A tryptophan on a β-strand is the landmark of this site, with acidic residues on one side and a helical surface of mixed aliphatic and acidic side chains on the other. The target is a HicB family antitoxin of a type II toxin-antitoxin system from Acidobacteriota, or possibly one domain of it. The binder is a 125-residue nanobody. All structures and outcomes described here come from computed models of the interface, and no affinity has been measured.

Target sequence: MKNHVFNIVVEEDEHEDGRPAFRAYCPALESMGAATWGDTREEAIKHIGEVLHIIVDELSEEGKEIPPDALISSTRSSAVSVSV

Starting nanobody: QVQLVESGGGLVQAGGSLRLACIASGRFAYRHAVAWFRQAPGKEREFVAAISASGDTTYYGESVKGRFTISRDNAKNTVYLQMNRLKPEDTAVYFCAATRILYRSSLSERHLAFWGQGTQVTVSS

Structure prediction before any mutation:
Amino acid sequence: MKNHVFNIVVEEDEHEDGRPAFRAYCPALESMGAATWGDTREEAIKHIGEVLHIIVDELSEEGKEIPPDALISSTRSSAVSVSV
Amino acid sequence: QVQLVESGGGLVQAGGSLRLACIASGRFAYRHAVAWFRQAPGKEREFVAAISASGDTTYYGESVKGRFTISRDNAKNTVYLQMNRLKPEDTAVYFCAATRILYRSSLSERHLAFWGQGTQVTVSS
Repeated sequence: MKNHVFNIVVEEDEHEDGRPAFRAYCPALESMGAATWGDTREEAIKHIGEVLHIIVDELSEEGKEIPPDALISSTRSSAVSVSV
Repeated sequence: QVQLVESGGGLVQAGGSLRLACIASGRFAYRHAVAWFRQAPGKEREFVAAISASGDTTYYGESVKGRFTISRDNAKNTVYLQMNRLKPEDTAVYFCAATRILYRSSLSERHLAFWGQGTQVTVSS
């Protein structure tokens, strides 16, 4: 089992009714749909982790590697770990 | 990547019915949840309906509950929106959009990763 630590962004957002929400996304994988949301910061982080797990599985099915810029190489980004 | 194309829009009389299709292409398109949004002139996009990748879970906006039905045929990579008892207020450009996982409560346009170009629905009185 390998752990990958992803570069993610979590930002404040709003539901349609104005209630607070959080958007979470992985910029390097946005074209594959690495964006989601949650009602709390913790929930958004959990959700983007679940989405990234799907994306990693798809990359593996195609014999492709995770783009290096999707993985943590800086201490200034939020992170989420995904086991494969 | 997923690419989405809407079809089935047109002009219909009030009380009538119309069925929109959202045809998806791209590897793994069938693994995405799909939502319909609509935008009337001068208004913001409004959530209409959503369906999970499996088709087991559906959500509807309050203004369309009981009149619209969302469904999907994954063999055709197509999601349908059956619109019954149409009203002039339903006049809008209808967009389909996709995301990886459909979480229950956060169905705004900001939460969808892929968008179609839209199809016009006009309901005359």

Numbering runs sequentially along each chain and follows no antibody scheme. The nanobody meets the target through CDR1, which includes positions 27 to 32, and CDR3, which includes positions 99 to 114. Every replacement is in the binder, and each variant is compared with the parent sequence, the best design up to that point.

Ile101Val shortens a CDR3 side chain that rests against Glu50, Val51 and Ile54 on a target helix. According to the structural model, it leaves binding essentially unaffected. Valine keeps only the contact with target Val51, and binder Tyr103 slips off the landmark tryptophan, target Trp37. The lost packing seems to matter little, but with nothing gained the parent sequence stays.

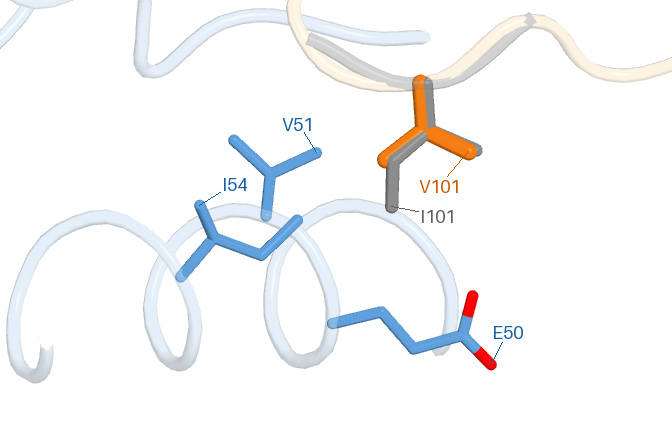
Ile101Val beside target Glu50, Val51 and Ile54, with the old side chain gray, the new one orange and target residues blue. Only one of the repeated predictions is pictured each time, with dashes for its possible hydrogen bonds; the discussion ignores those that don't recur across predictions.

Thr99Asp + Arg110Leu + Phe114Ile alters three CDR3 positions. Thr99 grazes target Ala35 and Trp37, Arg110 forms a salt bridge with target Asp13 and a hydrogen bond to the Glu14 backbone, and Phe114 covers target Ser31, Met32 and Gly33. Incorporating all three is predicted to reduce affinity sharply. No reliable docking arrangement emerges, so the loss cannot be assigned, although a new carboxylate near a nonpolar patch is one suspect.

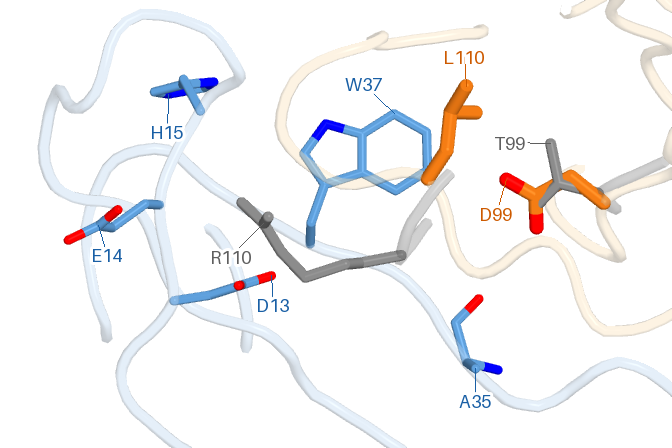
Arg110Leu and Thr99Asp, laid onto the parent pose, with target Asp13, Glu14, Ala35 and Trp37.

Arg110Tyr alone puts an aromatic ring in place of the arginine that holds target Asp13 and Glu14. The variant shows poorer predicted binding. Tyrosine finds no lasting partner, and binder Arg31 loses its salt bridge to target Glu58 while binder Arg100 shifts along the helix. A bulky ring may sit awkwardly here and disturb the wider interface.

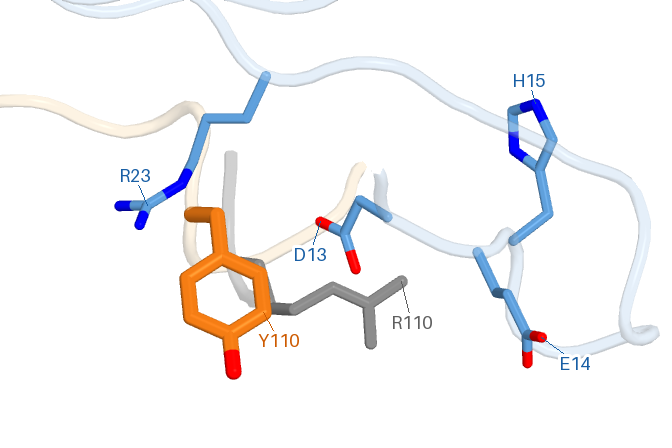
Arg110Tyr near target Asp13, Glu14 and His15.

Phe28Trp + Tyr103Gln + Leu107Phe spans both loops. Phe28 lies against target Glu58, Glu61 and Glu62; Tyr103 touches target Trp37 and His47 and hydrogen-bonds to Glu50; Leu107 also touches Trp37. Taken together, the replacements leave modelled affinity about as it is. Trp28 hydrogen-bonds to target Glu62, and Gln103 to Thr36, His47 and the Trp37 backbone, but Phe107 leaves Trp37 and binder Arg31 releases Glu61. Gains and losses plausibly cancel, and the parent sequence is retained.

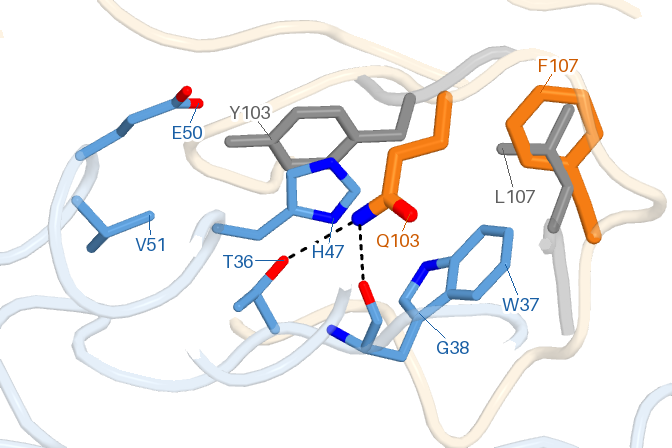
Tyr103Gln and Leu107Phe with target Thr36, Trp37, His47 and Glu50.

Arg100Pro removes a side chain that lies across target Gly33 and Val51, hydrogen-bonds to the Met32 backbone and pairs with Glu58. If it is introduced, the predicted verdict is impaired binding. Proline touches target Gly33, Val51 and Ile54, but both polar links go, as does the bridge from binder Arg31 to Glu58. Its short ring may offer too little in return while constraining the loop.

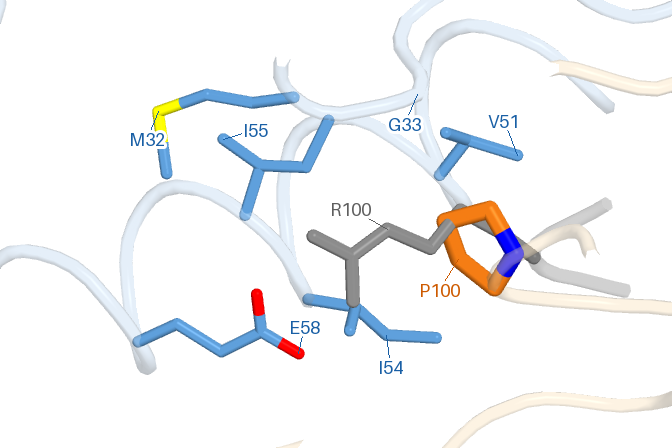
Arg100Pro among target Met32, Gly33, Val51, Ile54 and Glu58.

Glu109Pro replaces a CDR3 glutamate that just brushes target Glu16. It improves predicted binding and enters the parent sequence. Proline makes no persistent contact with the target, so the benefit is probably indirect: it removes a negative charge near an acidic loop, and it may stiffen CDR3 in a useful shape.

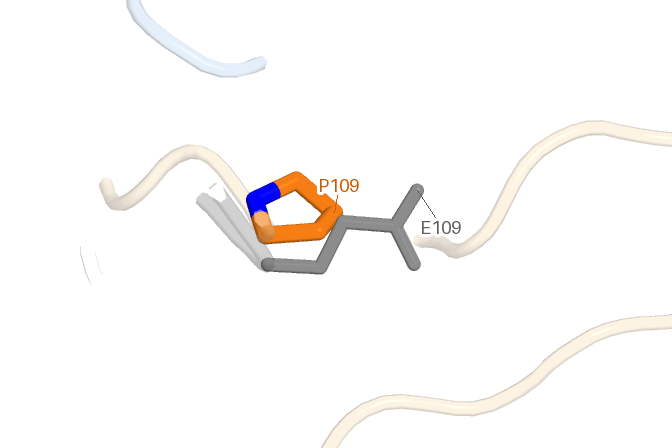
Glu109Pro, with no target residue close enough to be drawn.

Phe28Met + Arg100Leu + His111Phe revisits Phe28, beside the three helical glutamates of the target, and Arg100, paired with target Glu58. It also replaces His111, which hydrogen-bonds to target Asp13 and touches Trp37. According to the structural model, the combination increases binding, and it is carried forward.

The nanobody settles into a shifted pose. Met28 reaches target Met32, Ile55 and Glu58, Leu100 covers Gly33, Ile54 and Ile55, and Phe111 meets Glu14, His15, Ala21 and Trp37. Binder Tyr30 gains a hydrogen bond to target Glu58. Burial of nonpolar surface probably outweighs the surrendered polar links, though no single replacement can be credited.

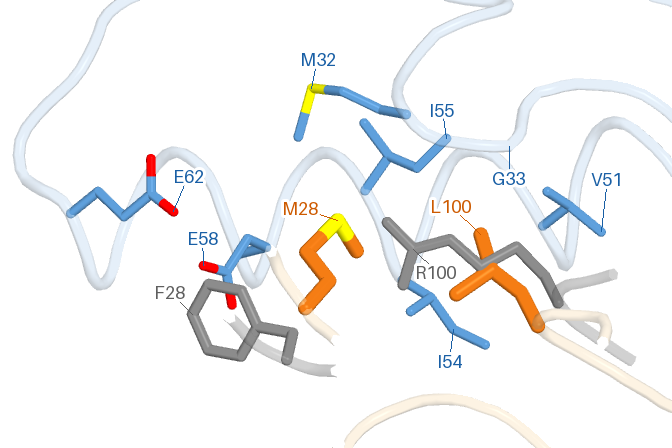
Arg100Leu and Phe28Met with target Met32, Gly33, Ile54, Ile55 and Glu58.

Arg27Leu removes a CDR1 charge. The arginine leans on target Met32 and pairs with Glu62, although it also lies near the like-charged Lys64. Incorporating leucine is expected to reduce affinity. The Met32 contact survives, but the salt bridge is lost, along with the hydrogen bond from binder Tyr30 to target Glu61. Attraction to Glu62 seems to be worth more than relief from Lys64.

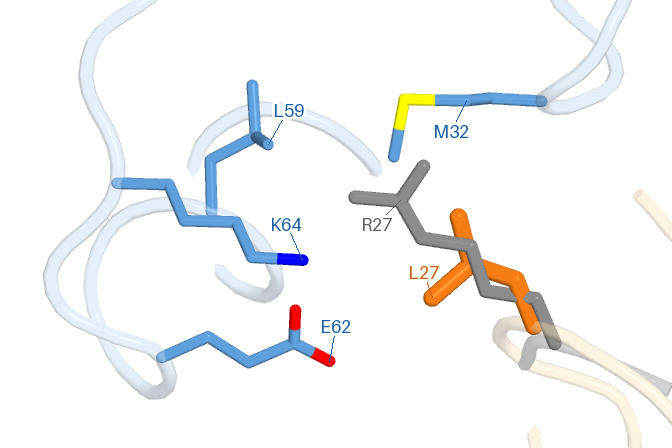
Arg27Leu beside target Met32, Glu62 and Lys64.

Arg27Thr + Tyr103Arg + Ser105Glu changes the same arginine, the tyrosine bonded to target Glu50 and the His47 backbone, and a serine skirting target His15, Asp39, Glu43 and His47. This variant shows much poorer predicted binding. Arg103 forms a salt bridge with target Glu50, but Thr27 keeps only Met32 and Glu105 finds no partner. Losing the bridge to Glu62 and bringing an acid toward target acids may both contribute.

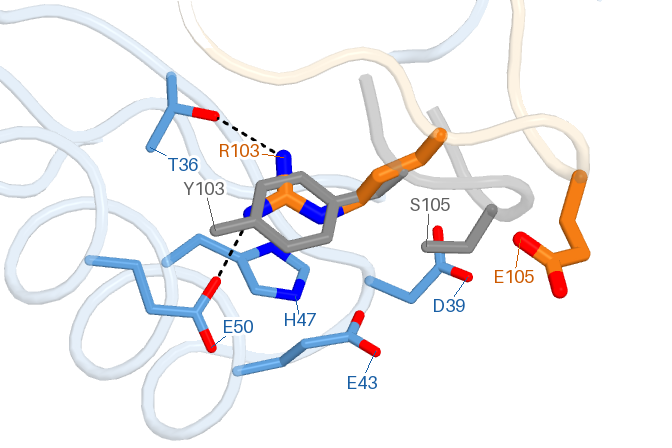
Tyr103Arg and Ser105Glu with target Asp39, Glu43, His47 and Glu50.

His32Phe alters a CDR1 residue with no regular target contact. The replacement improves computed affinity and joins the parent sequence. Phenylalanine only grazes target Met32, while binder Phe114 gains contact with target Gly33. So little new contact hardly explains the result; better packing within the nanobody is a possibility.

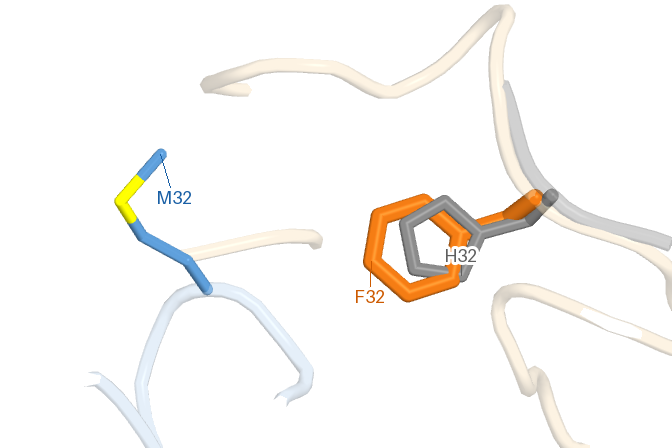
His32Phe near target Met32.

Phe114Gln exchanges the ring lying on target Ser31 and Gly33 for a polar amide. If it is introduced, binding is predicted to be severely impaired. Glutamine makes no sustained target contact. Glycine leaves the backbone exposed, offering a flat surface that a ring can cover, and the ring may also brace the end of CDR3.

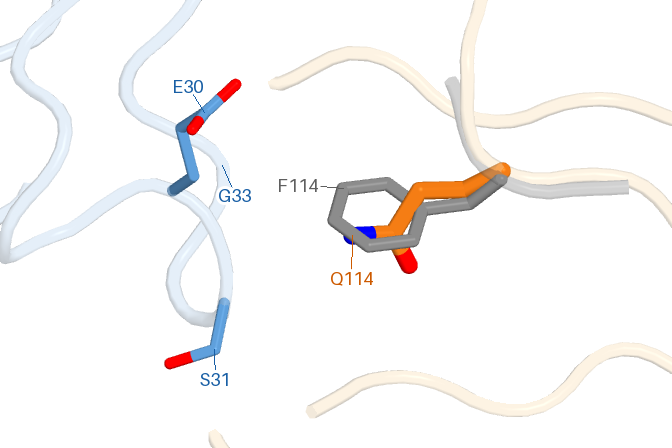
Phe114Gln beside target Glu30, Ser31 and Gly33.

Tyr30His + Ile101Leu + Phe111His affects the tyrosine bonded to target Glu58 and Glu61, the isoleucine on target Glu50, Val51 and Ile54, and the ring against target Glu14, His15 and Trp37. The set weakens predicted binding. His30 scarcely reaches Glu58, Leu101 trades Ile54 for His47, and binder Tyr103 loses its bond to target Glu50. His111 hydrogen-bonds to target Asp13 and the Glu14 backbone, apparently without making up for the losses.

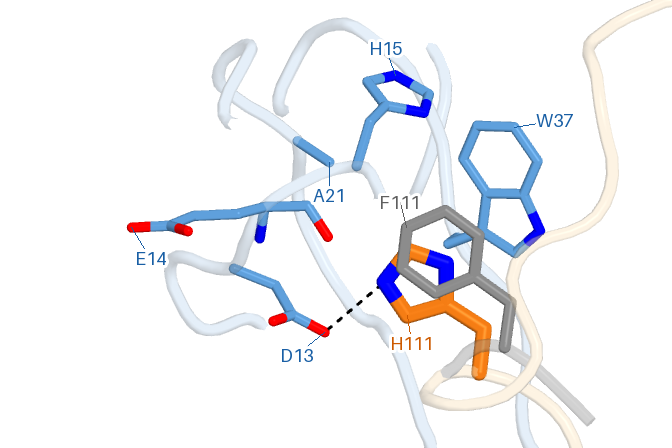
Phe111His with target Asp13, Glu14, His15 and Trp37.

Ser105Lys + Phe111Pro + Leu112Trp replaces the same Phe111, a serine at the fringe of target His15 and Asp39, and a leucine that brushes target Trp37. According to the structural model, binding decreases greatly. Lys105 forms salt bridges with target Asp39 and Glu43, but Pro111 retains only Trp37 and Trp112 has no stable partner. Lost ring packing or a distorted loop could outweigh the new charge pairs.

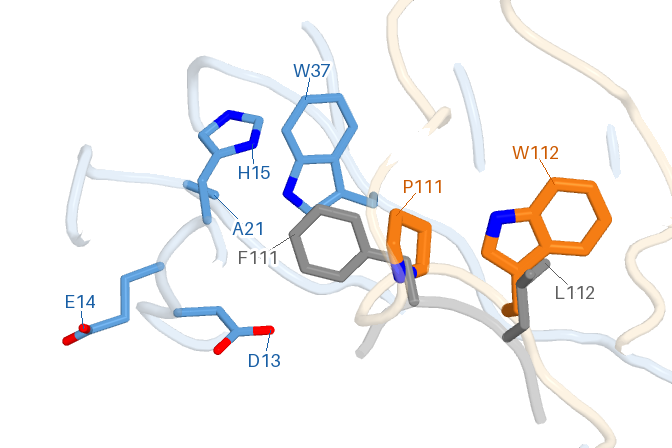
Phe111Pro and Leu112Trp near target Glu14, His15 and Trp37.

Ala113Leu enlarges a CDR3 side chain that has no steady hold on the target. Incorporating it is predicted to boost affinity, and it is kept. Leucine reaches target Gly33, Ala35 and Trp37. The two small residues leave room beside the indole, and the branched side chain probably fills that space and shields it from water.

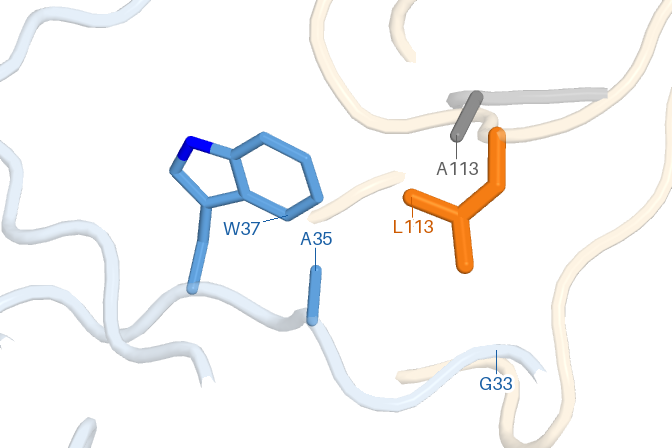
Ala113Leu with target Gly33, Ala35 and Trp37.

Tyr30Lys + Ile101Pro + Phe114Gln removes the hydroxyl bonded to target Glu58 and Glu61, the isoleucine on the target helix and the ring over target Gly33. The variant shows far poorer modelled binding. Lys30 pairs with Glu61, but Pro101 touches only Ile54 and Gln114 again makes no lasting contact. Given its earlier effect alone, Phe114Gln could account for much of the decline.

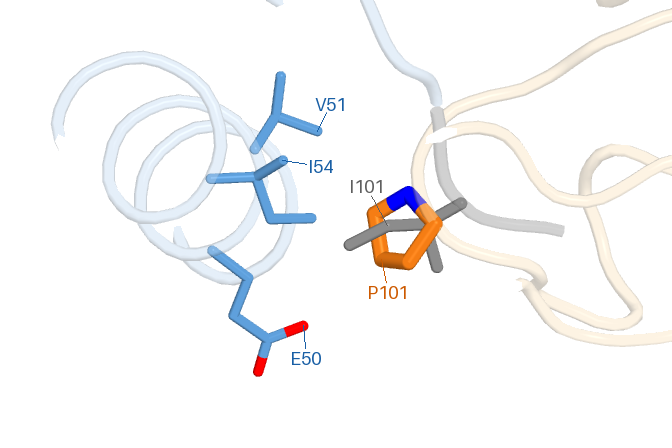
Ile101Pro beside target Glu50, Val51 and Ile54.

Met28Ile + Tyr30Phe + Phe32Leu makes three conservative replacements in CDR1. Met28 contacts target Met32, Ile55 and Glu58, Tyr30 bonds to Glu58 and Glu61, and Phe32 grazes Met32. Together they weaken predicted affinity. Ile28 keeps the same partners, whereas Phe30 merely leans on Glu58 and Leu32 loses touch with the target. The missing hydroxyl and the missing ring at position 32 are both plausible causes.

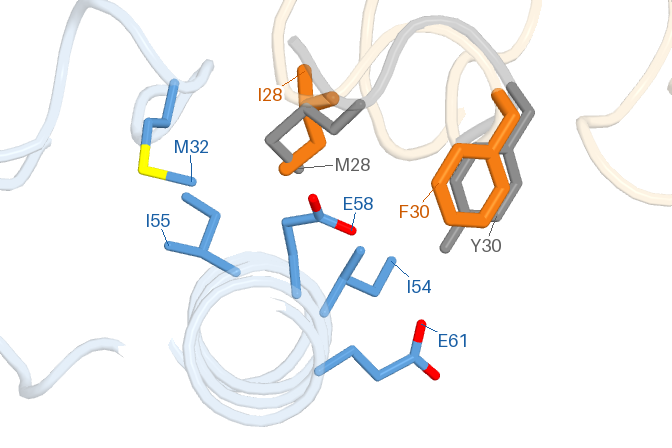
Met28Ile and Tyr30Phe with target Met32, Ile55, Glu58 and Glu61.

Thr99Ile + Ser106Leu + Leu112Phe changes three loosely engaged CDR3 residues. Thr99 grazes target Ala35, Ser106 grazes Trp37, and Leu112 has no consistent partner. With these introduced, the computed verdict is improved binding, and all three are adopted. Ile99 and Leu106 both press on target Trp37, Phe112 brushes it, and binder Arg110 gains contact with target His15. Fuller enclosure of the indole is the likely shared benefit.

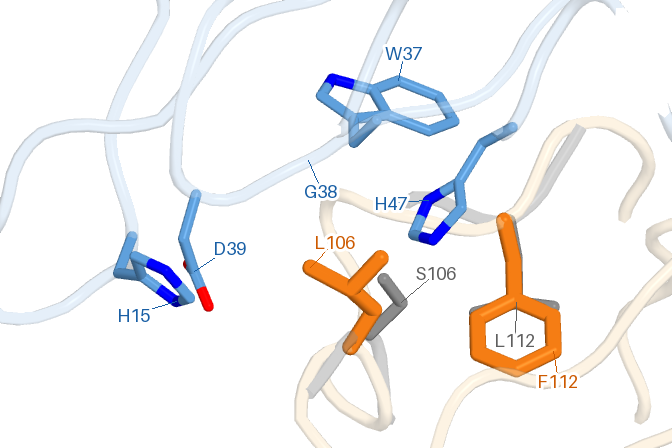
Ser106Leu and Leu112Phe with target His15, Trp37 and Asp39.

Arg110Ser truncates the arginine that pairs with target Asp13 and lies along Glu14, His15 and Glu16. It has no appreciable effect on predicted binding, and the parent sequence stands. Serine only skims target Glu14, Glu16 and Trp37. The salt bridge thus appears dispensable in this design. The earlier penalty for tyrosine may reflect its bulk, or a parent with less packing elsewhere.

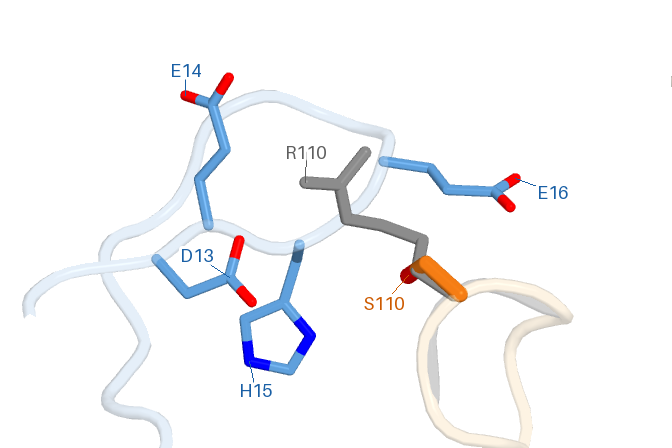
Arg110Ser beside target Asp13, Glu14, His15 and Glu16.

Arg31Lys + Ile99Leu + Tyr103Asn alters an arginine that lies on target Ile54, Asp57 and Glu58 and pairs with Glu58 and Glu61, the isoleucine on target Trp37, and the tyrosine bridging target His47 and Glu50. According to the structural model, binding decreases. Lys31 preserves both salt bridges, but Leu99 leaves Trp37, Asn103 engages only His47, and binder Tyr30 loses its bond to target Glu58. Similar chemistry in a different shape may not suffice, though the individual contributions are unresolved.

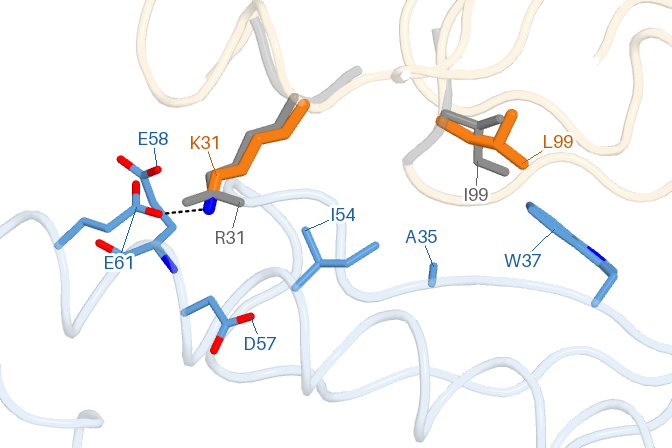
Arg31Lys and Ile99Leu with target Trp37, Ile54, Asp57, Glu58 and Glu61.

The best design overall is therefore the parent sequence established by Thr99Ile + Ser106Leu + Leu112Phe, which also carries Phe28Met, His32Phe, Arg100Leu, Glu109Pro, His111Phe and Ala113Leu. Its interface is modelled with confidence, and its predicted binding is far better than that of the starting nanobody.

Final sequence: QVQLVESGGGLVQAGGSLRLACIASGRMAYRFAVAWFRQAPGKEREFVAAISASGDTTYYGESVKGRFTISRDNAKNTVYLQMNRLKPEDTAVYFCAAILILYRSLLSPRFFLFWGQGTQVTVSS

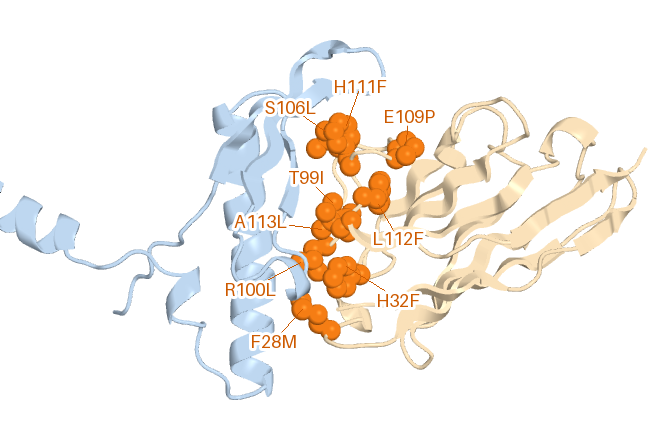
The final complex, with the target pale blue, the binder pale orange and side chains that differ from the start shown as orange spheres.

The predictions favor a nonpolar center with polar partners at its edge. Target Trp37 is best enclosed by hydrophobic side chains, here Ile99, Leu106, Phe111 and Leu113, the last supported by a single replacement. The patch formed by target Met32, Gly33, Val51, Ile54 and Ile55 suits binder Met28, Leu100 and Ile101 (valine also serves at 101), with phenylalanines at 32 and 114. The target's helical glutamates call for positive charges or hydrogen-bond donors: binder Arg27 for Glu62, Tyr30 and Arg31 for Glu58 and Glu61, and Tyr103 for Glu50. Proline is preferred to glutamate at binder position 109, and position 110 accepts arginine or serine.

The models argue against glutamine at binder position 114, loss of the charge at 27, tyrosine at 110 and proline at 100. Prolines at 101 and 111 and acids at 99 and 105 are also suspect, although each appears only in combination. Even on this acidic target, an added salt bridge is not predicted to rescue a design that gives up close packing.